# Varying an antibody Fv against an actinomycete transcriptional repressor

Target, a transcriptional repressor from Actinomycetes: MTTGHDATLTDQVRRAGMRATPGRVAALDFLRSHPHSTAAEVHAGIAARLPSLSMQSVHNVVNDLTEKGLLRRVDVPGAARYETQTGDNHHHIRCVFCHRIEDVECVTGEAPCLTPAAHASMPVLLSADVTFQAICAQCAELRESA

Starting Fv, numbered sequentially along each chain: VH: QVQLQESGPGLVKPSETLSLTCTVSGFSVSDFAGHWVRQAPGKGLEWLGVIGLLGGTAYNTPFTSRLTISVDTSKNQFSLKLSSVTAADTAVYYCARLDEDEDSHWGQGTLVTVSS VL: EIVLTQSPDFQSVTPKEKVTITCRASQSVYYDLHWYQQKPDQSPKLLIKHADELESGIPSRFSGSGSGTDFTLTINSLEAEDAATYYCQQRWTAKYTFGQGTKLEIK

A model of the two together, with the target as the first chain:
């Protein structure tokens, strides 16, 4: 079923230099409301809409969308996760027990401990990604109640 | 190297259940969605339905009450059951792999005649 | 439910002429419109995928165009072997649909 939302996502895909396909549009739509999902979670989340889409196709879709800048890949232990929020200066925080990931703002606009010491062999710094390790409130409550 | 082949009875009596099996080689039914399409003699192609990798199905609207598509991963097969058949269900039945990003692969088709 | 309407239903054509078949969708399928050729007693054969991508092994006289709701299959110089029935198909939604078909015969 085509909606005005799909038309907007379709235009976004085309402007990134890709042919709009049902898989690309469905994956973007799912990830806008389910950030930090794995490719397997994306596949499960769109399977009812697109039962003909294989798991390999979903991997190709999220990889292609990431390459073209429509998704950001969040590298954490386990399977890679994806989000549509790109181009801003945010970091991630991960619960070490339930593995929930959330965005955190860069409060200062810079991270004093993120600039590496001078490095003669790699002098041009392009980016730094930060993932904080934490215990979420729900997991902390469960562990105290035990 | 990818092959799909339909099998099942070529003659089915009215009011009974039409049952067909698609045997797949060259890929696993657990990796691709399985489609069924039929064609009445002298008529056009009619998409019947699909079973996806996670077991979800979608059926063409006129068939939702009579059609069941299932998969047997141990035999690398997917199947079609169409209940309460009439002469209008006489057709060549195709199983197919119709992936969104890939080539299409069709079985050779099997004629099923619904007659007393 | 996406209905695909082809035109014409039937066309008798002379070899070497240009043939145009149209497919109109009841709602936008963007570029997810595919064309098949079917000869008697054969399975359908994919010609064009995604509106305009020629399938491997298909002669270059076949081409496709269009997007959204209006699509065209063109055979630029018809050959006798092209006598067949042609179908459009959409894969944009979970429920695939076919056009009613266009039968081409050679004069």
């Amino acid at each position: 079923m085509t909606t005005g939302h799909d038309a907007t996502l379709t235009d976004q895909v085309r402007r990134a230099g890709m042919r709009a396909t049902p898989g690309r549009v469905a994956a973007l739509d799912f990830l806008r409301s389910h950030p930090h999902s794995t490719a397997a979670e994306v596949h499960a989340g769109i399977a009812a809409r697109l039962p003909s889409l294989s798991m390999q196709s979903v991997h190709n879709v999220v990889n292609d969308l990431t390459e073209k800048g429509l998704l950001r890949r969040v590298d954490v232990p386990g399977a890679a996760r994806y989000e549509t929020q790109t181009g801003d200066n945010h970091h991630h925080i991960r619960c070490v027990f339930c593995h929930r990931i959330e965005d955190v703002e860069c409060v200062t606009g810079e991270a004093p401990c993120l600039t590496p010491a001078a490095h003669a062999s790699m002098p041009v710094l392009l980016s730094a990604d930060v993932t904080f390790q934490a215990i979420c409130a729900q997991c902390a409550e469960l562990r105290e109640s035990a | 190297q990818v092959q799909l082949q339909e099998s099942g009875p070529g003659l089915v009596k009215p009011s009974e259940t039409l049952s067909l099996t698609c045997t797949v080689s060259g890929f696993s039914v657990s990796d691709f969605a399985g489609h069924w399409v039929r064609q009445a003699p002298g008529k056009g192609l009619e998409w019947l339905g699909v079973i996806g990798l996670l077991g979800g199905t979608a059926y063409n609207t006129p068939f939702t009450s009579r059609l069941t598509i299932s998969v047997d991963t141990s035999k690398n097969q997917f199947s079609l059951k169409l209940s309460s058949v009439t002469a209008a269900d006489t057709a060549v039945y195709y199983c197919a792999r119709l992936d969104e990003d890939e080539d299409s692969h069709w079985g050779q088709g099997t004629l099923v005649t619904v007659s007393s | 439910e996406i209905v695909l309407t082809q035109s014409p239903d039937f066309q008798s054509v002379t070899p070497k002429e240009k043939v145009t078949i149209t497919c109109r969708a009841s709602q936008s399928v963007y570029y997810d419109l595919h064309w098949y050729q079917q000869k008697p007693d054969q399975s359908p054969k994919l010609l064009i995928k995604h509106a305009d991508e020629l399938e491997s092994g298909i002669p270059s006289r076949f081409s496709g165009s269009g997007s959204g709701t209006d699509f065209t299959l063109t055979i630029n110089s018809l050959e006798a072997e092209d006598a067949a029935t042609y179908y459009c198909q959409q894969r944009w939604t979970a429920k695939y649909t076919f056009g009613q078909g266009t039968k081409l015969e050679i004069k």

All structures and binding changes described here were computed, not measured.

## 1. VL Trp92Phe/Ala94Gly

These mutations shrank VL Trp92, which lay against target Thr21, Pro22 and Val25, and VL Ala94, which touched target Pro51. Their predicted effect was to weaken binding. No reliable pose emerged, though lost nonpolar surface was a plausible cause. The starting Fv remained the working design.

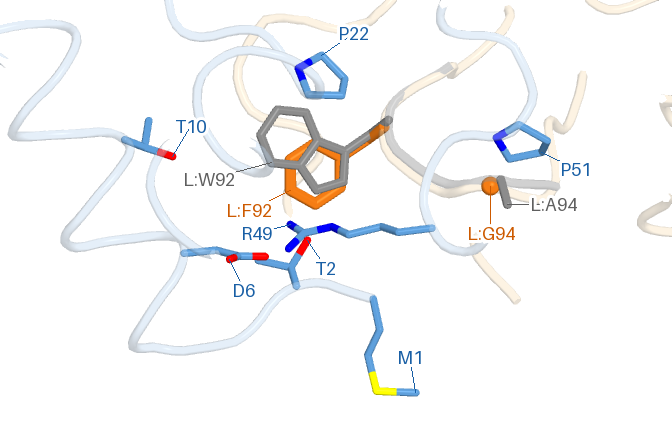
VL Trp92Phe/Ala94Gly overlaid on the starting pose near target Pro22 and Pro51, with old side chains gray, new ones orange and target residues blue. Here and below, any dashes link polar atoms that lie close in one sampled model; the text counts only contacts that most of the models share.

## 2. VH Leu54Asn/VL Trp92Phe

Here the same VL mutation accompanied a polar replacement for VH Leu54, which rested on target His43 and Ala44. Following these changes, the Fv was predicted to bind more weakly and was set aside. Its placement was uncertain, but either mutation could have reduced hydrophobic contact.

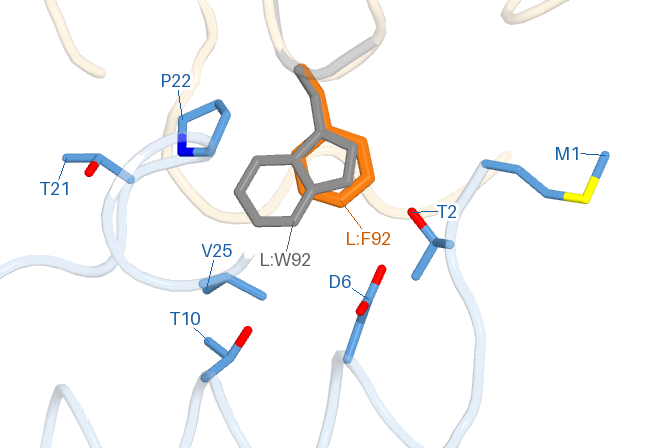
VL Trp92Phe overlaid on the starting pose near target Thr21, Pro22 and Val25.

## 3. VH Asp101Phe/VL Glu53Trp

Aromatics replaced VH Asp101, which grazed target Ser57, and VL Glu53, which formed a salt bridge with target Arg19. When modeled, the pair appeared to impair binding and was dropped. The new contacts were unresolved; bulky rings may have suited these polar neighbors poorly.

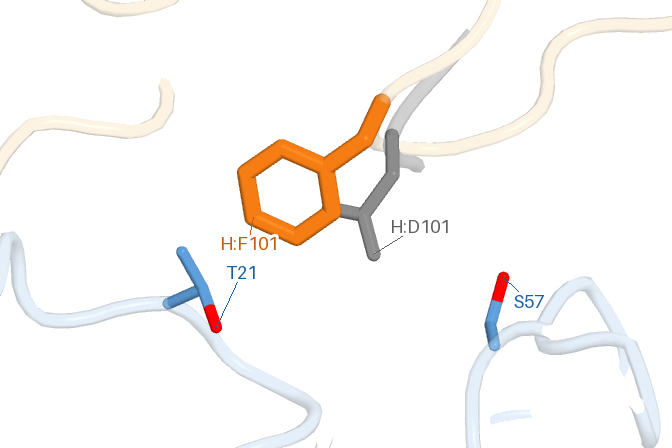
VH Asp101Phe overlaid on the starting pose near target Thr21 and Ser57.

## 4. VL Trp92Thr/Tyr96Leu

This variant removed the VL Trp92 ring beside target Pro22 and the VL Tyr96 hydrogen bond to target Ser52. The computed effect was weaker binding, so the working design stood. Without a dependable pose, the cost of losing either aromatic remained conjecture.

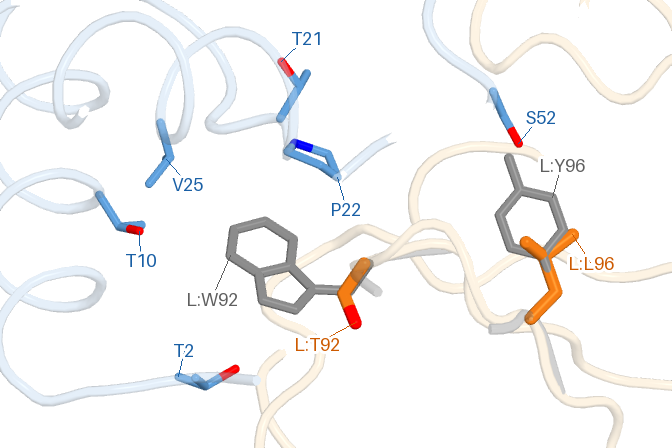
VL Trp92Thr/Tyr96Leu overlaid on the starting pose near target Pro22 and Ser52.

## 5. VL His50Asp/Arg91Ser

VL His50 had made a backbone hydrogen bond with target Arg19, while VL Arg91 brushed target Pro22. After both were replaced, the Fv was expected to bind less strongly and was discarded. No trustworthy structure was available to explain why.

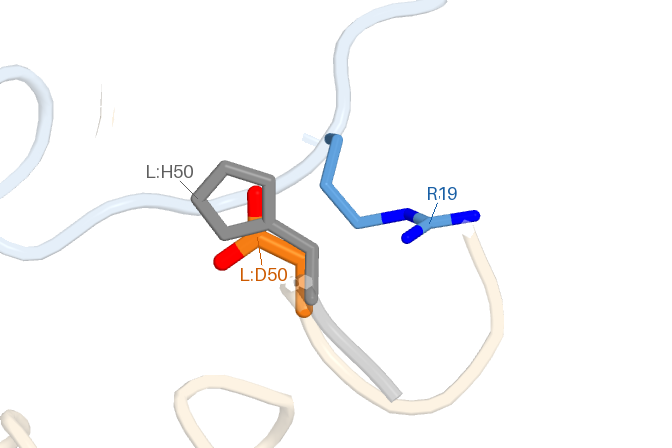
VL His50Asp overlaid on the starting pose near target Arg19.

## 6. VL Glu53Gly

This mutation removed the VL Glu53 side chain and its salt bridge to target Arg19. In the model it appeared to enhance binding, and the variant became the working design.

The glycine scarcely reached Arg19, which also lost its contacts with VL Tyr31 and Asp52. However, VH Phe32 now met target Ser54, and VH Asp99 hydrogen-bonded to target Ser54 and Ser57. Loosening VL may have let VH settle more favorably.

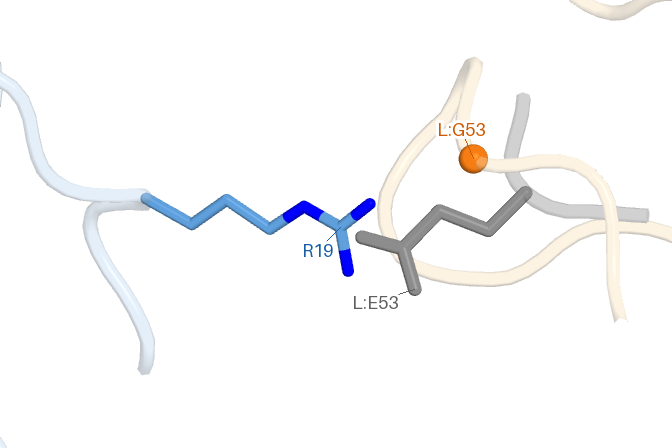
VL Glu53Gly beside target Arg19.

## 7. VL Tyr31Arg

Arginine replaced VL Tyr31, which lay against target Thr10 and Arg14 and hydrogen-bonded to the latter. What this did to predicted binding was weaken it greatly, and the tyrosine stayed. The pose was unresolved, but repulsion from target Arg14 was a likely cause.

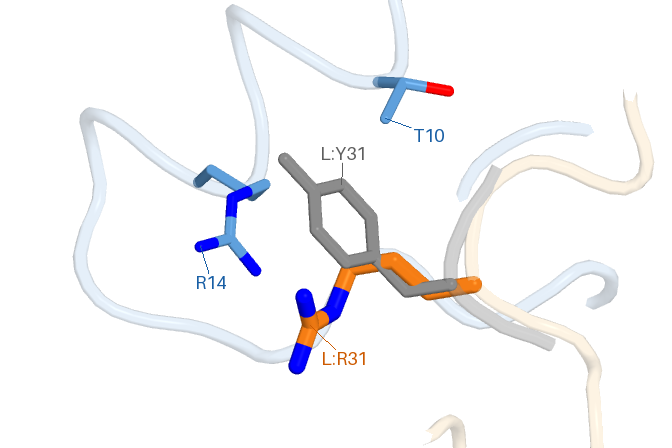
VL Tyr31Arg overlaid on the earlier pose near target Thr10 and Arg14.

## 8. VH His35Ser/VL Tyr30Trp

VH His35 had hydrogen-bonded to target Ser52, and VL Tyr30 had touched target Thr2, Asp6, Ala7 and Thr10. Following both mutations, the Fv was predicted to bind far more weakly, and neither was kept. No reliable contacts emerged; serine may have been too short, or tryptophan too bulky.

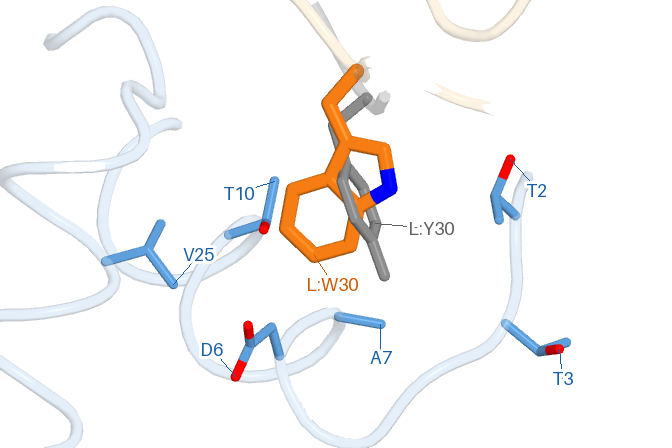
VL Tyr30Trp near target Thr2, Asp6, Ala7 and Thr10.

## 9. VL Tyr31Glu

This time an acid replaced the VL tyrosine beside target Thr10 and Arg14. As modeled, it appeared to leave binding about the same, so the working design was unchanged.

The glutamate formed a salt bridge with target Arg14 and a hydrogen bond to the target Ala20 backbone, while VL Asp52 regained its bridge to target Arg19. These gains may only have offset lost packing on target Asp6 and Thr10.

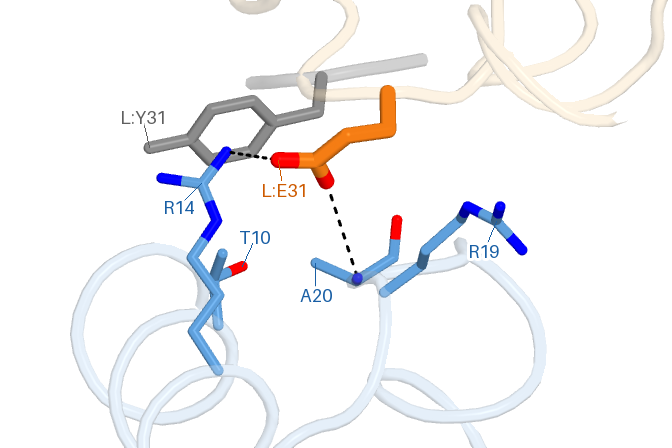
VL Tyr31Glu among target Thr10, Arg14, Arg19 and Ala20.

## 10. VH Gly56Asp/VL Tyr96Phe

VH Gly56 had no consistent target contact, whereas VL Tyr96 both touched and hydrogen-bonded to target Ser52. The predicted effect of replacing them was much stronger binding, and both mutations entered the working design.

VH Asp56 reached target Ala47, and VL Phe96 stayed against Ser52 without the hydroxyl. VH Asp101 gained a hydrogen bond to target Asn60, while target Arg19 paired with VL Asp52 and no longer sat near the like-charged VL Lys49. Added packing and better electrostatics probably helped, though neither mutation was tested alone.

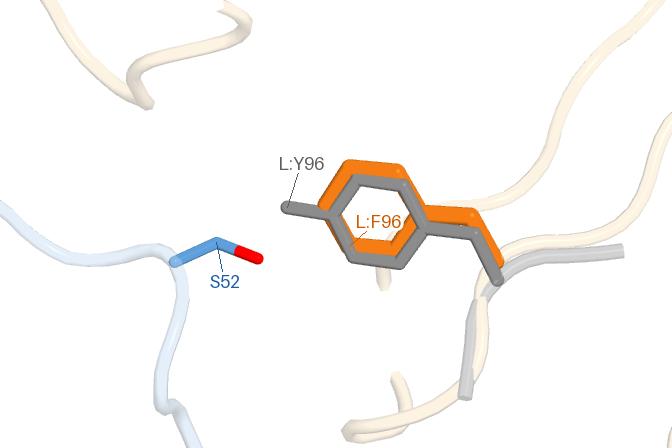
VL Tyr96Phe beside target Ser52.

## 11. VH Asp56Tyr

Tyrosine replaced VH Asp56, which touched target Ala47. Following this mutation, the Fv was predicted to bind about as strongly as before, and aspartate stayed.

The ring covered target Ala47, Ala48 and Pro51. Elsewhere, hydrogen bonds formed to target Ser57 and Arg19, but others to target Thr21, Ser52 and the Ser54 backbone disappeared, suggesting an even trade.

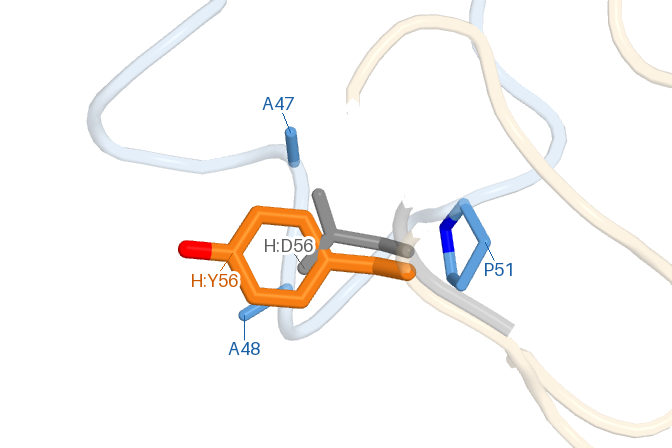
VH Asp56Tyr beside target Ala47, Ala48 and Pro51.

## 12. VH Leu54Glu/VL Tyr30Ala

VH Leu54 had rested on target His43 and Ala44, and VL Tyr30 on target Asp6, Ala7 and Thr10. Modeled together, their replacements appeared to impair binding and were dropped.

The glutamate kept leucine's partners, hydrogen-bonded to His43 and reached target Ala47, but the alanine only grazed target Ala20. Lost aromatic packing or the cost of partly burying a charge could explain the decline.

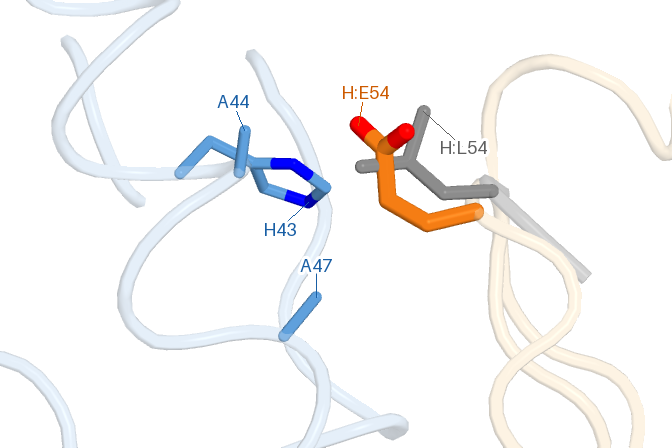
VH Leu54Glu beside target His43, Ala44 and Ala47.

## 13. VL Gly53Glu/Phe96Ser

Glutamate returned in place of VL Gly53, which skimmed target Arg19, and serine replaced VL Phe96, which lay against target Ser52. Their computed effect was to weaken binding sharply, so the working design stood.

The salt bridge to Arg19 re-formed, but VL Ser96 made no lasting target contact. Losing the ring probably hurt, as may restoring a glutamate already disfavored in variant 6.

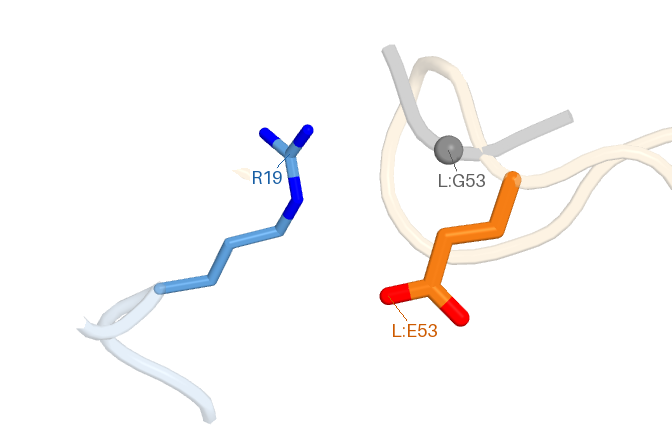
VL Gly53Glu beside target Arg19.

## 14. VH Leu53Pro/VL Tyr31Glu

VH Leu53 had contacted target His43, Ser54 and Met55, and VL Tyr31 still touched target Thr10 and Arg14. Following both mutations, the Fv was predicted to bind more strongly and became the working design.

VH Pro53 met the target's own Leu53, while VL Glu31 formed a salt bridge with target Arg14 and touched target Arg19. VH Leu54, Asp56 and Asp101 gained contacts with target Ala47, Pro51 and Ser57, respectively, although VH His35 lost its hydrogen bond to target Ser52. Proline may have reshaped its loop favorably, since VL Tyr31Glu alone had changed little, but that test used an earlier background.

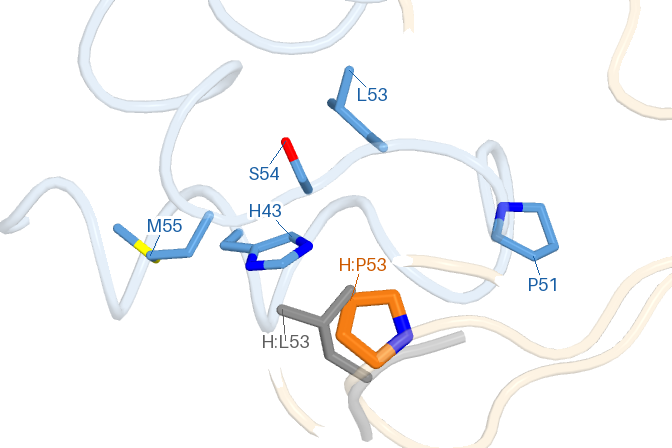
VH Leu53Pro near target His43, Leu53, Ser54 and Met55.

## 15. VH Gly52Tyr/Thr57Ala

VH Gly52 and Thr57 had each only brushed target Pro51. When their replacements were modeled, binding appeared severely impaired, and neither was kept. The complex could not be placed reliably; tyrosine may have crowded a space suited to glycine.

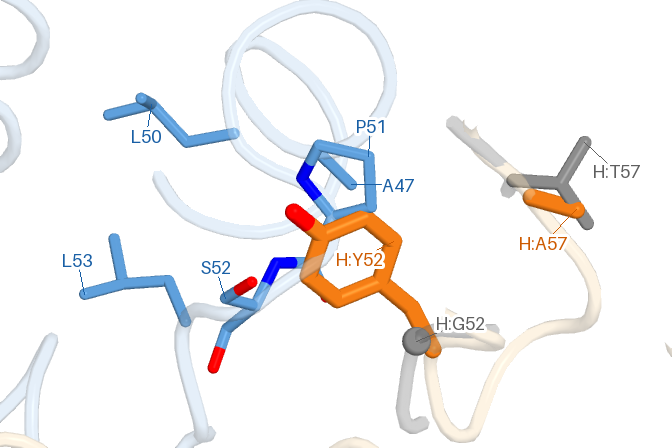
VH Gly52Tyr/Thr57Ala overlaid on the earlier pose near target Pro51 and Ser52.

## 16. VH Gly52Leu/Asp101Gly

Leucine replaced VH Gly52 beside target Pro51, and glycine replaced VH Asp101, which hydrogen-bonded to target Ser57 and Asn60. The predicted effect was far weaker binding, and the variant was dropped. With no dependable pose, crowding and lost hydrogen bonds both remained possible causes.

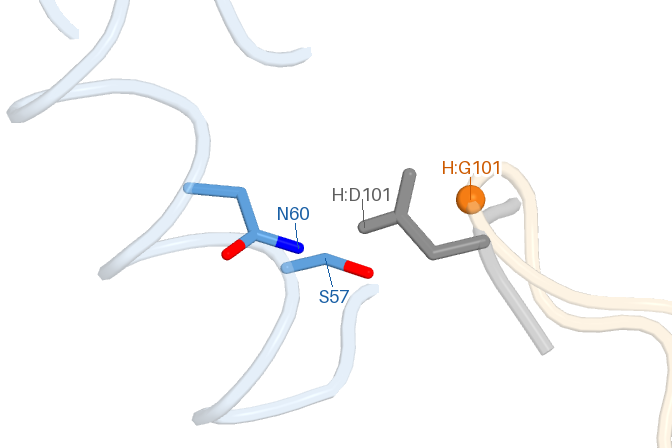
VH Asp101Gly overlaid on the earlier pose near target Ser57 and Asn60.

## What the predictions favored

The best design was variant 14, predicted to bind far more strongly than the starting Fv. It carried VH Leu53Pro/Gly56Asp and VL Tyr31Glu/Glu53Gly/Tyr96Phe.

Final sequence: VH: QVQLQESGPGLVKPSETLSLTCTVSGFSVSDFAGHWVRQAPGKGLEWLGVIGPLGDTAYNTPFTSRLTISVDTSKNQFSLKLSSVTAADTAVYYCARLDEDEDSHWGQGTLVTVSS VL: EIVLTQSPDFQSVTPKEKVTITCRASQSVYEDLHWYQQKPDQSPKLLIKHADGLESGIPSRFSGSGSGTDFTLTINSLEAEDAATYYCQQRWTAKFTFGQGTKLEIK

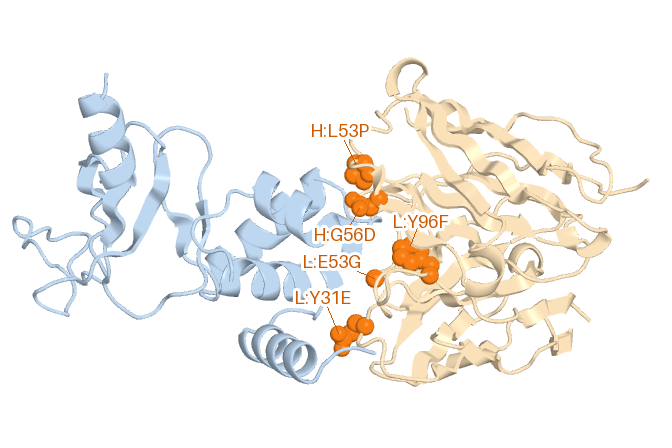
The final complex, with the target pale blue, the binder pale orange and side chains differing from the start as orange spheres.

Around target residues 43–54, the predictions favored mostly nonpolar packing from VH Phe32, Ala33, Val50, Pro53 and Leu54 and from VL Phe96, with aspartate or tyrosine acceptable at VH 56. VH Asp99 and Asp101 supplied hydrogen-bond acceptors for target Ser54, Ser57 and Asn60.

Toward the target's N terminus, they favored aromatics: VL Trp92 against target Ala20–Pro22, VL Tyr30 against target Thr10 and Arg14, and VL His50 against target Arg19. Glutamate or tyrosine suited VL 31, and glycine outranked a salt-bridging glutamate at VL 53.

The predictions argued against arginine facing target Arg14. Less certainly, because the mutations came in pairs, they also disfavored bulk at VH 52, smaller residues at VL 92, losing the ring at VL 96, and replacing VH Leu54, VH Asp101 or VL Tyr30.